The target surface covered by this binder is a patchwork of loops, strands and a short helix, with exposed methionines and aromatic rings lying among acidic side chains. It belongs to an SMI1/KNR4 family protein from Eubacteriales.

Here is the target: MNKEVLEQAQNLIMRVSMLDTKNIGRVATLDEIKSLQKDLDNRVPAWYIELISTIPLINLEFGFQEFEPEEGFDGISYLTWAEPDTIKEECIDAVPGCAVFDKGYICIASCSHSSGDPFFISIDEGYNPPVYRMDHNYGEDTEDILMMGKYKIAESLSNLFKNAFIE

And here is our starting design, a 67-residue minibinder: GPDTEQFKGHSPEEVIAKFLNYIRFQIQYAIKSFEDDDENAEYNAYVAAAKIKPRAKIVEAFLEANS

Modelled complex:
């Protein structure tokens, strides 16, 4: 597993533990991992399996500064880290994920505040990949989604964790 | 500058048409949120508008490079 990803994920969990909050995560179980990889044809990278199996990220909610703040809009987006059943649903059954699964995109989080847009990484972009928002409301055409319905929200996964807001 | 790699191999006309359609989908989603009395309708409208801005910048950069 990439050192920066591990360090920033551990730092995020440490920051959560310092707050008196009900917003806590969990690790994936062995049975969840087996079911996920069976249904996704073993496409989830081993380093990501290690991450969600050892760091209690699953179901953790955190914010990040996605947009420029404006009067009446703080520009902060919130995401909930995806549990294995959510990863499976978003990659196989739901738009946009099912349209881009064959292109190597794996869901890692869902949007917490009903925008409905899920968040993805590419299995082809290394061990500290960029993070993308993909529009759930832009149809199901793979080319359209990849051209216009995908947007990089963080230069790397470690950067996303580093800049996370915990409420 | 904006990363235009996602538009590689497409004509300016195709990119403009996709962008205009993208705007339509975001506006329709915001309107539907209000019509459905979604408790997050105002937030959804702000997010819809905010998503258009970075796409506009990428499209603008692409059009300038291919003019």
């Amino acid at each position: 597993m990439n050192k920066e990803v591990l360090e920033q994920a551990q730092n995020l969990i440490m920051r959560v533990s310092m707050l008196d909050t009900k917003n806590i995560g969990r690790v994936a179980t062995l049975d969840e991992i087996k079911s996920l990889q069976k249904d996704l044809d073993n496409r989830v990278p081993a380093w990501y399996i290690e991450l969600i199996s050892t760091i209690p990220l699953i179901n953790l909610e955190f914010g990040f500064q996605e947009f420029e703040p404006e009067e009446g809009f703080d520009g902060i987006s919130y995401l909930t880290w995806a549990e294995p059943d959510t990863i499976k649903e978003e990659c196989i059954d739901a738009v946009p994920g099912c349209a881009v699964f064959d292109k190597g995109y794996i869901c890692i989080a869902s949007c917490s505040h009903s925008s409905g847009d899920p968040f993805f990484i590419s299995i082809d972009e290394g061990y500290n990949p960029p993070v993308y928002r993909m529009d759930h409301n832009y149809g199901e055409d793979t080319e359209d989604i990849l051209m216009m319905g995908k947007y990089k929200i963080a230069e790397s996964l470690s950067n996303l964790f580093k800049n996370a807001f915990i409420e | 500058g904006p990363d235009t790699e996602q538009f590689k191999g497409h004509s300016p006309e195709e990119v403009i048409a996709k962008f205009l359609n993208y705007i339509r989908f975001q506006i329709q989603y915001a309107i539907k949120s209000f019509e459905d009395d979604d408790e997050n309708a105002e937030y959804n409208a702000y997010v819809a508008a905010a998503k258009i801005k970075p796409r506009a910048k990428i499209v603008e950069a692409f059009l300038e490079a291919n003019s």

Every structure and every effect on binding that follows is computed, and none is measured in a laboratory.

The binder's opening loop lies against the target's Met147. Its first helix runs past the target's Met148, Tyr138 and Asp135, and its second covers the target's Phe73, Phe67 and Tyr151. Each variant is built on the best design so far, which we will call the template.

## Y22R

We begin in the first helix with Y22R, which is predicted to associate far less readily than the template. The binder's Tyr22 hydrogen-bonds to the target's Asp135 and rests against Tyr138 and Met148. Arginine reaches all of these, forms a salt bridge with Asp135 and adds hydrogen bonds. Apparently, extra polar contacts cannot replace a flat ring in this partly greasy site.

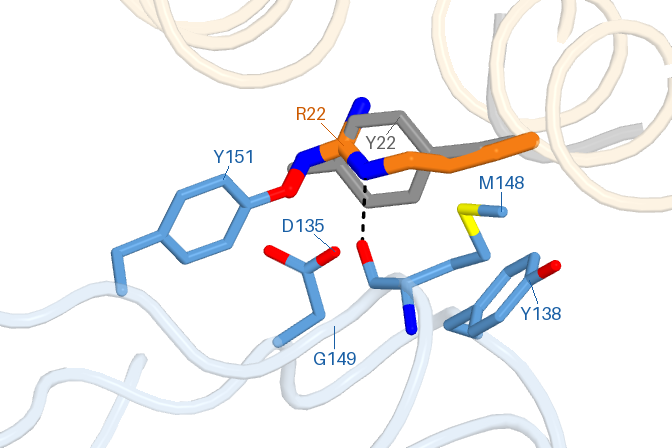
Y22R near the target's Asp135, Tyr138 and Met148, with the old side chain gray, the new one orange and target residues blue. The close-ups each come from a single predicted structure, whose polar contacts are dashed; only those that persist from model to model count as bonds in the text.

## Y22E, A50T and K53R

The predicted effect of Y22E, A50T and K53R together is severely detrimental. The model cannot place this binder reliably, so we have no new contacts to read. Glutamate at 22 may be repelled by the target's Asp135, but the second-helix edits also alter residues that meet its Phe67, Phe73 and Glu70.

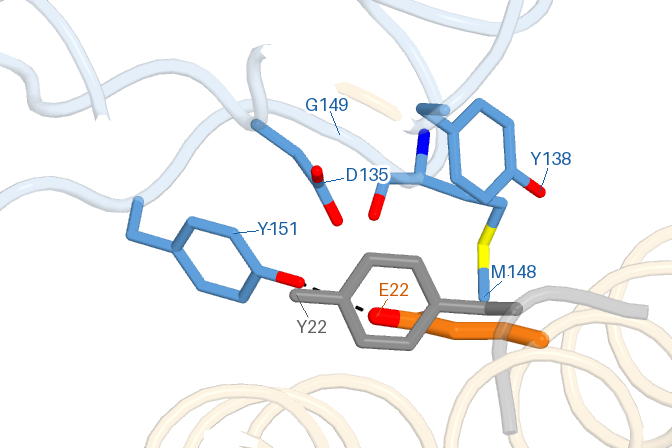
Y22E with the target's Asp135, Tyr138 and Met148.

## N21E, Y46H and P54R

Judged against the template, N21E, Y46H and P54R confer improved predicted binding. In the second helix, Pro54 touched only the target's Tyr151; arginine also lies against Phe67 and hydrogen-bonds to the backbone of Glu66. The binder's His46 keeps the old contact with the target's Phe73, while Glu21 engages nothing consistently. Longer reach at 54 is a plausible explanation, though no edit is isolated. All three enter the template.

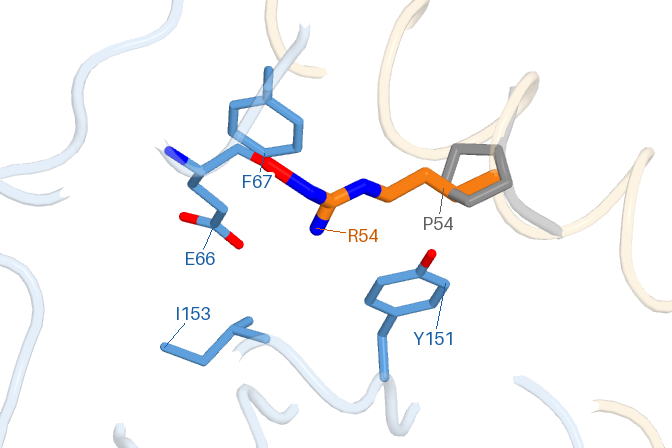
P54R among the target's Glu66, Phe67 and Tyr151.

## Q6A, Q26D and K53Q

The variant with Q6A, Q26D and K53Q is expected to be a worse binder than the template. Alanine in the opening loop cannot make glutamine's hydrogen bond to the target's Met147 backbone. Position 26 switches from the target's Asp135 to Tyr138, and position 53 loses its salt bridge with Glu70. Any of these could contribute.

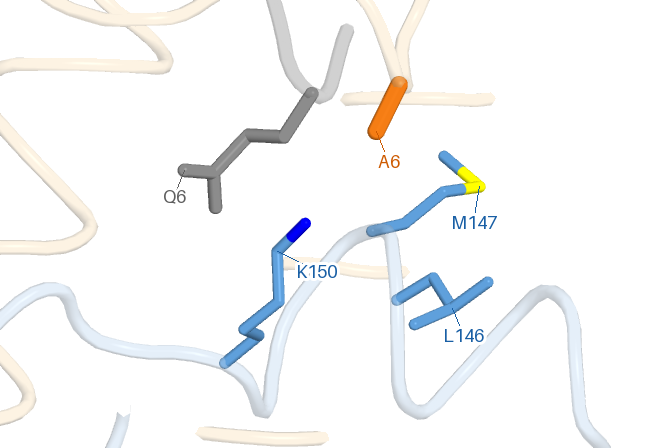
Q6A beside the target's Leu146, Met147 and Lys150.

## Y22D

With Y22D, the binder is modelled to associate far less readily. Aspartate hydrogen-bonds to the target's Tyr138, but tyrosine's contacts with Asp135 and Met148 disappear. A short acid probably both underfills the site and sits poorly near another acid.

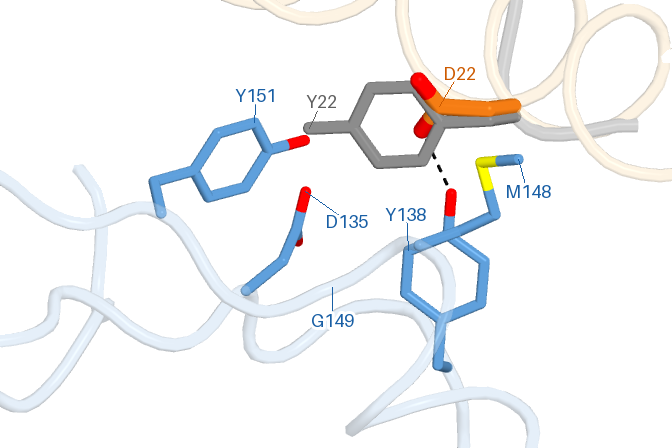
Y22D with the target's Asp135, Tyr138 and Met148.

## F7K, V47A and K51T

The computed effect of F7K, V47A and K51T is strongly detrimental. In the opening loop, lysine abandons the methionines that Phe7 covered. In the second helix, Ala47 keeps the target's Phe73 but loses Phe67, and Thr51 cannot make lysine's salt bridges to Asp117 and Asp135. Hydrophobic cover and charge pairing go together, so we cannot divide the blame.

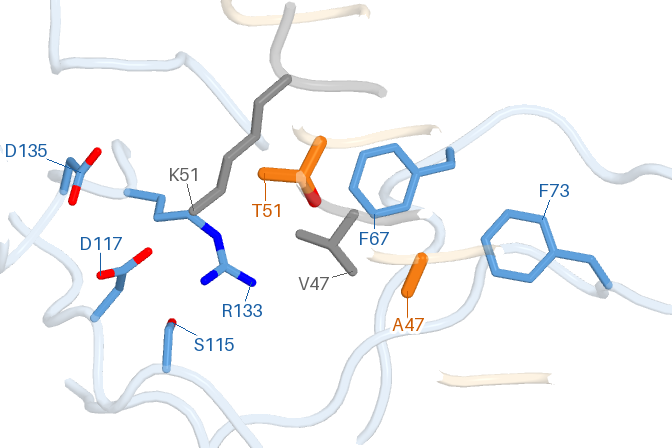
K51T and V47A near the target's Phe67, Phe73, Asp117 and Asp135.

## N44R

Compared with the template, N44R confers essentially no change in predicted binding. Asn44, in the second helix, hydrogen-bonds to the target's Ser114; arginine lies against that serine and bonds to its backbone. One polar contact seems to substitute for another, and we keep asparagine.

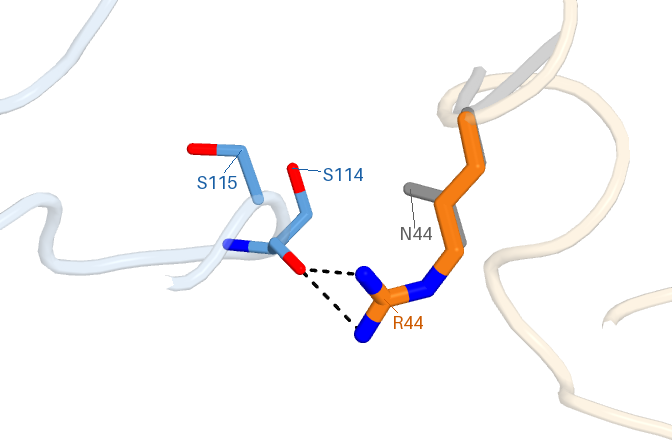
N44R beside the target's Ser114 and Ser115.

## V15F, Y43A and H46F

The V15F, Y43A and H46F variant is predicted to be about as good a binder as the template. Phenylalanine at 15 extends from the target's Met147 to Met148, and at 46 from Phe73 to Gly72. Alanine at 43 gives up tyrosine's contact with the target's Phe73 and its hydrogen bond to the Ile76 backbone. Gains and losses may cancel, or each may be small. The template stands.

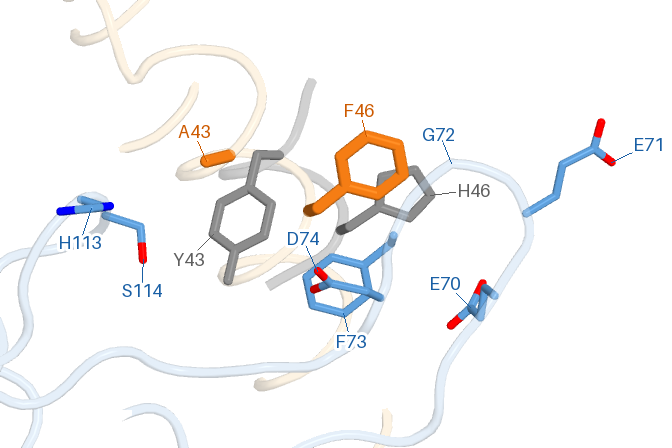
Y43A and H46F around the target's Gly72, Phe73 and Ser114.

## K18D, F25E and N44Y

A binder carrying K18D, F25E and N44Y is expected to associate far less readily. Lys18, in the first helix, forms a salt bridge with the target's Asp144, and aspartate turns that pairing into a meeting of like charges. Glu25 only grazes the target's Asn137, while Tyr44 settles against His113 and Ser114. Adding acids opposite an acidic surface is a likely cause, though untested alone.

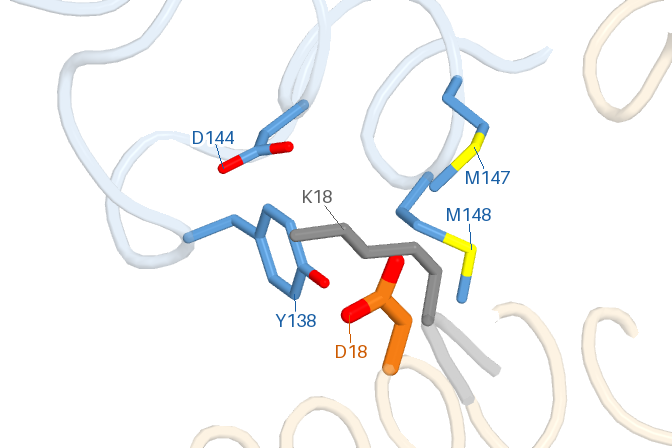
K18D near the target's Asp144, Met147 and Met148.

## Y22L, Y29F and V47Y

For Y22L, Y29F and V47Y, the modelled effect on binding is detrimental. Leucine at 22 still touches the target's Tyr138 and Met148 but cannot hydrogen-bond to Asp135. Tyrosine at 47 leaves the target's Phe73 and gains hydrogen bonds to Asp117 and Arg133, while position 29 remains marginal. The new bonds evidently do not compensate for whatever the combination costs.

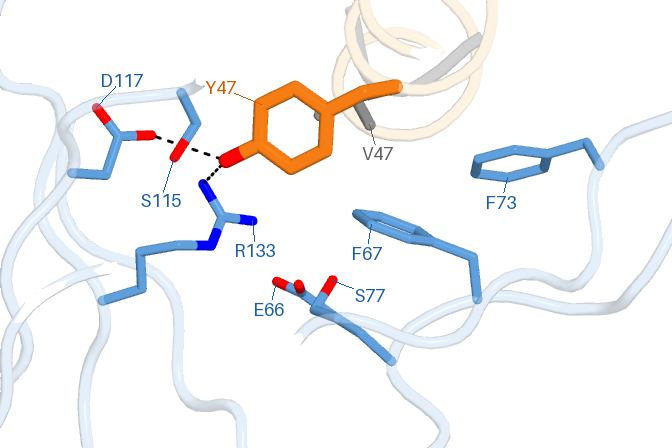
V47Y among the target's Phe67, Phe73, Asp117 and Arg133.

## H10W, K51I and R55N

Set against the template, H10W, K51I and R55N confer diminished predicted binding. Tryptophan in the opening loop adds contact with the target's Glu143. In the second helix, Ile51 and Asn55 both touch the target's Tyr151, but the salt bridges these positions made to Asp117 and Asp135 are gone. Leaving those acids without their partners may be the problem.

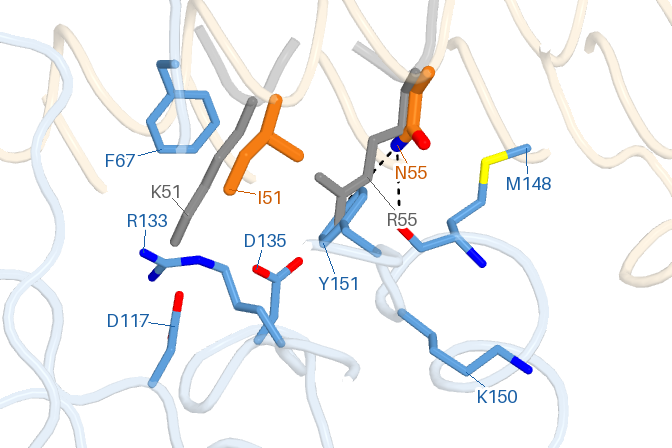
K51I and R55N near the target's Asp117, Asp135 and Tyr151.

## V15L, K51Y and R54H

The V15L, K51Y and R54H variant is computed to be a much worse binder. Leucine at 15 reaches both target methionines. Tyrosine at 51 hydrogen-bonds to the target's Arg133 but forfeits the salt bridges, and histidine at 54 keeps Phe67 while losing Glu66 and Tyr151. Again the second helix sheds positive charge, which may matter more than the added packing.

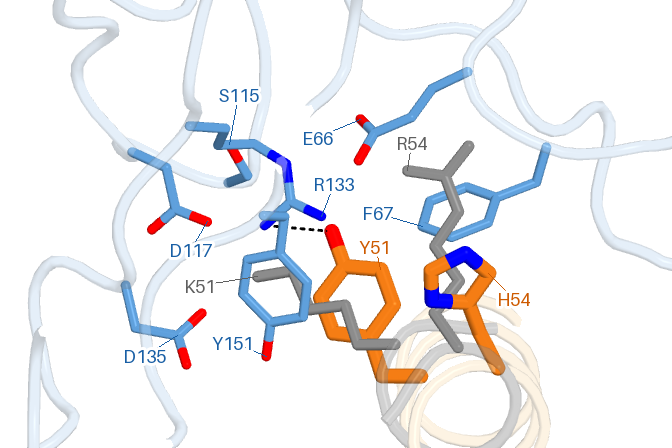
K51Y and R54H with the target's Glu66, Phe67, Asp117, Arg133 and Asp135.

## H46F

With H46F alone, the binder is predicted to associate about as readily as the template. Histidine touches the target's Phe73; phenylalanine also reaches Glu70 and Gly72. Either ring seems adequate against this loop, and histidine stays.

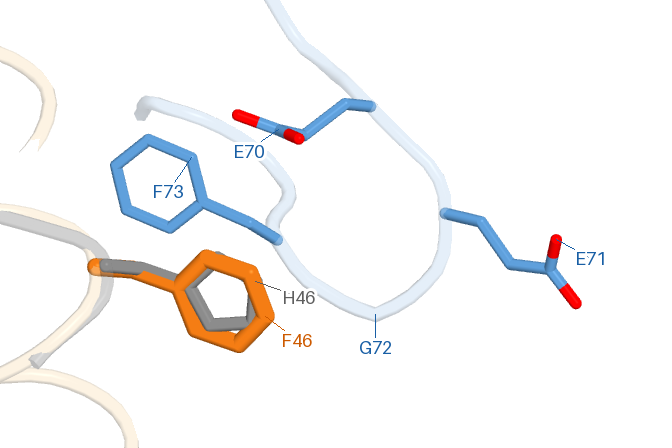
H46F beside the target's Glu70, Gly72 and Phe73.

## H10I, K18N and Y22W

The expected effect of H10I, K18N and Y22W is roughly neutral. Isoleucine at 10 still meets the target's Met147, while asparagine at 18 loses the salt bridge to Asp144. Tryptophan at 22 preserves tyrosine's pattern, covering the target's Tyr138 and Met148 and hydrogen-bonding to Asp135. This suggests that a large ring with a hydrogen-bond donor suits the site, and that the Lys18 bridge can be spared in this combination. We keep the template.

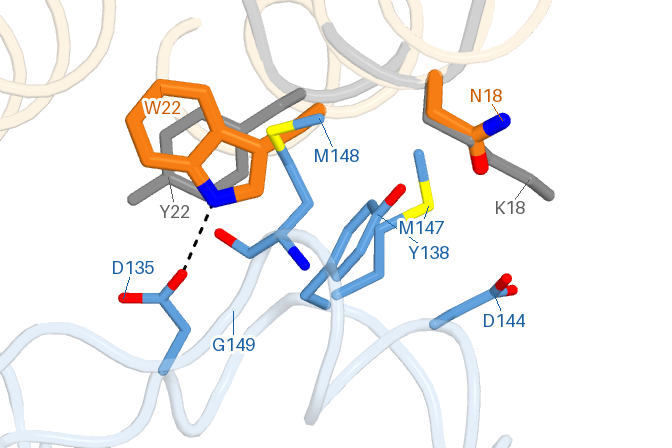
Y22W and K18N near the target's Asp135, Tyr138, Asp144 and Met148.

## F19L

Relative to the template, F19L confers no real change in modelled binding. Phe19, in the first helix, rests against the target's Met148, which leucine only brushes. That contact may add little because other binder residues cover the same methionine. Phenylalanine remains.

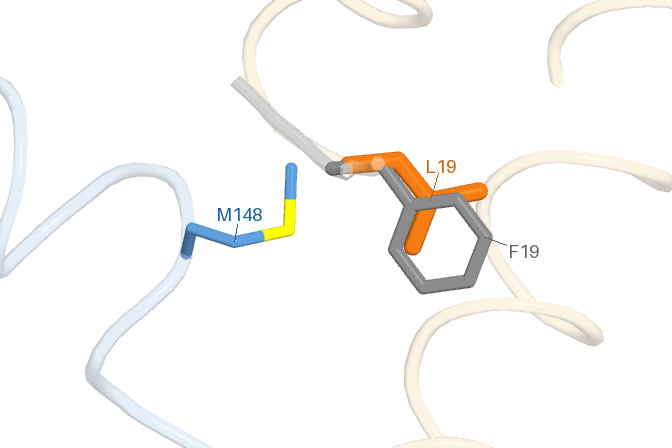
F19L beside the target's Met148.

## K51V

The K51V variant is predicted to be a worse binder than the template. Valine keeps contact with the target's Phe67 and adds Tyr151, but loses the salt bridges to Asp117 and Asp135. Here position 51 is changed alone, and we can infer that lysine's pairing with the acids outweighs its closeness to the target's positive Arg133.

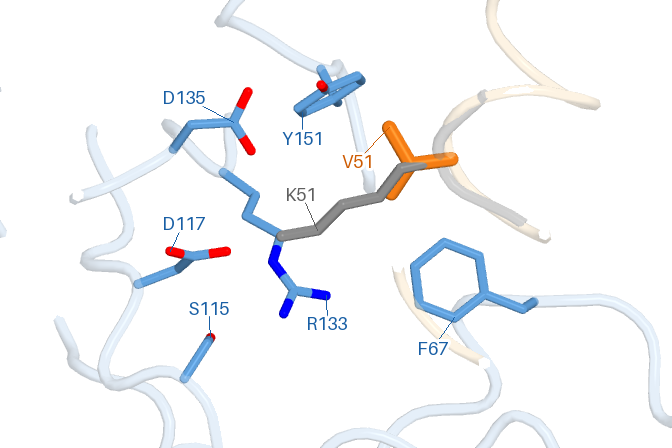
K51V among the target's Phe67, Asp117, Arg133 and Asp135.

## F25A

With F25A, the binder is expected to associate more readily. Phe25, in the first helix, lay across the target's Asp135, Asn137 and Tyr138. With alanine, the backbone there hydrogen-bonds to Asn137, and the binder's Gln26 and Lys18 regain hydrogen bonds to the target's Asn137 and Tyr138, although its Arg55 loses the bridge to Asp135. Perhaps the ring kept the helix from seating against this polar loop. F25A joins the template.

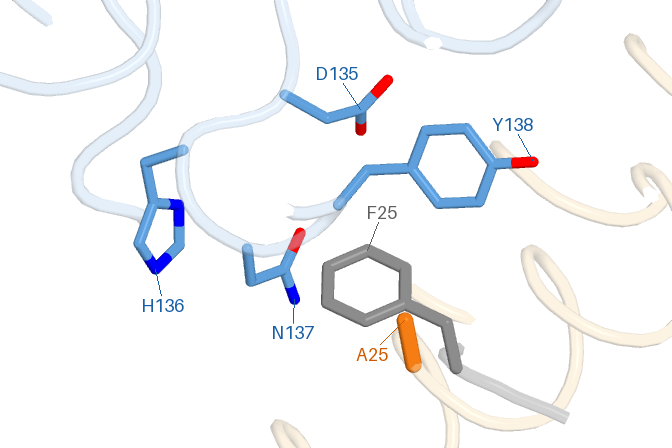
F25A against the target's Asp135, Asn137 and Tyr138.

## Q26I

The computed effect of Q26I is about neutral. Gln26, in the first helix, hydrogen-bonds to the target's Asp135 and Asn137, whereas isoleucine simply leans on Asp135. Small packing gains nearby may offset the lost bonds. We retain glutamine.

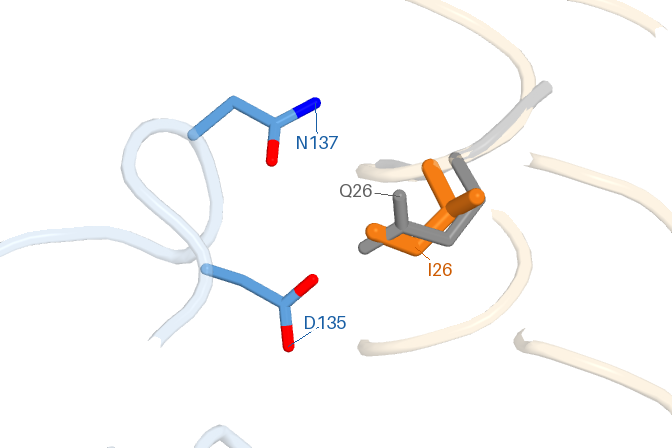
Q26I beside the target's Asp135 and Asn137.

## F7L, H10Y and Y43E

Judged against the template, F7L, H10Y and Y43E confer improved predicted binding. In the opening loop, Leu7 keeps the target's Met147 but releases Met148, and Tyr10 adds packing and a hydrogen bond with Glu143. Glu43 still touches the target's Phe73 and Ser114, but loses the bond to Ile76 and sits near the like-charged Asp74. The contacts point to Tyr10 as the likeliest contributor, without isolating it. All three are kept.

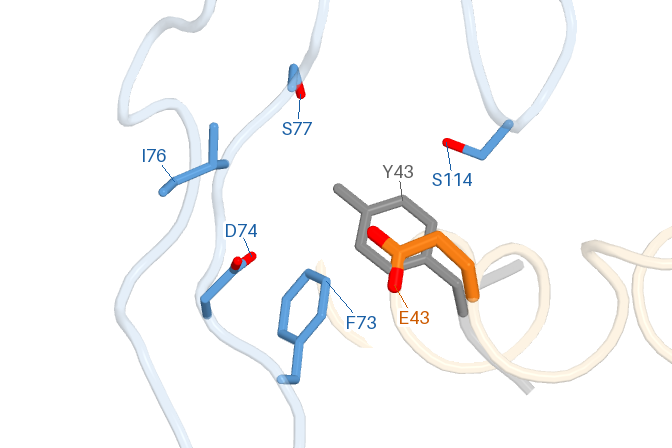
Y43E near the target's Phe73, Asp74, Ile76 and Ser114.

## The resulting design

The best design carries F7L, H10Y, N21E, F25A, Y43E, Y46H and P54R. Its interface is confidently modelled, and its predicted binding is far better than the starting design's.

Its sequence is: GPDTEQLKGYSPEEVIAKFLEYIRAQIQYAIKSFEDDDENAEENAHVAAAKIKRRAKIVEAFLEANS

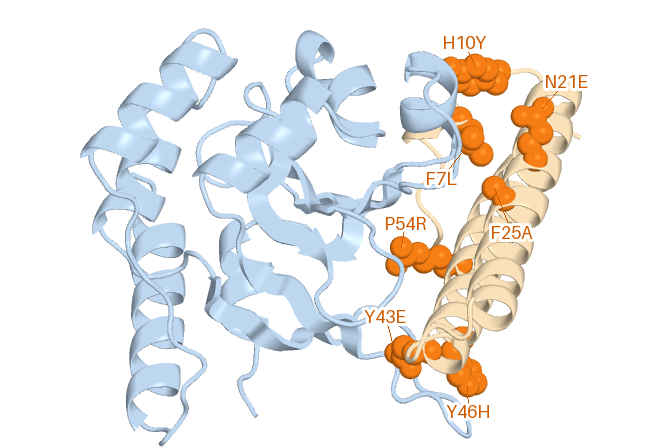
The final complex, with the target pale blue, the binder pale orange and side chains that differ from the start as orange spheres.

So what does this target want? The predictions favor a large, hydrogen-bonding aromatic at binder position 22, spanning the target's Asp135, Tyr138 and Met148. Tyrosine serves, and tryptophan appears tolerated. They favor lysine at 51, facing the target's Asp117 and Asp135, and small alanine at 25, against the Asn137 loop.

With less certainty, because these edits came in groups, they favor arginine at 54, reaching the target's Glu66, Phe67 and Tyr151, and tyrosine at 10, against Glu143 and Met147. Nonpolar side chains at 7 and 15 cover the target's Met147, and those at 47 and 50 cover its Phe67 and Phe73. Binder positions 19, 26, 44 and 46 each accept the alternative tried there alone.

The predictions argue against a charged residue at 22, an uncharged one at 51 and phenylalanine's bulk at 25, and more tentatively against an acid at 18 opposite the target's Asp144. Throughout, matching each side chain's shape and charge to its site appears to matter more than simply adding contacts.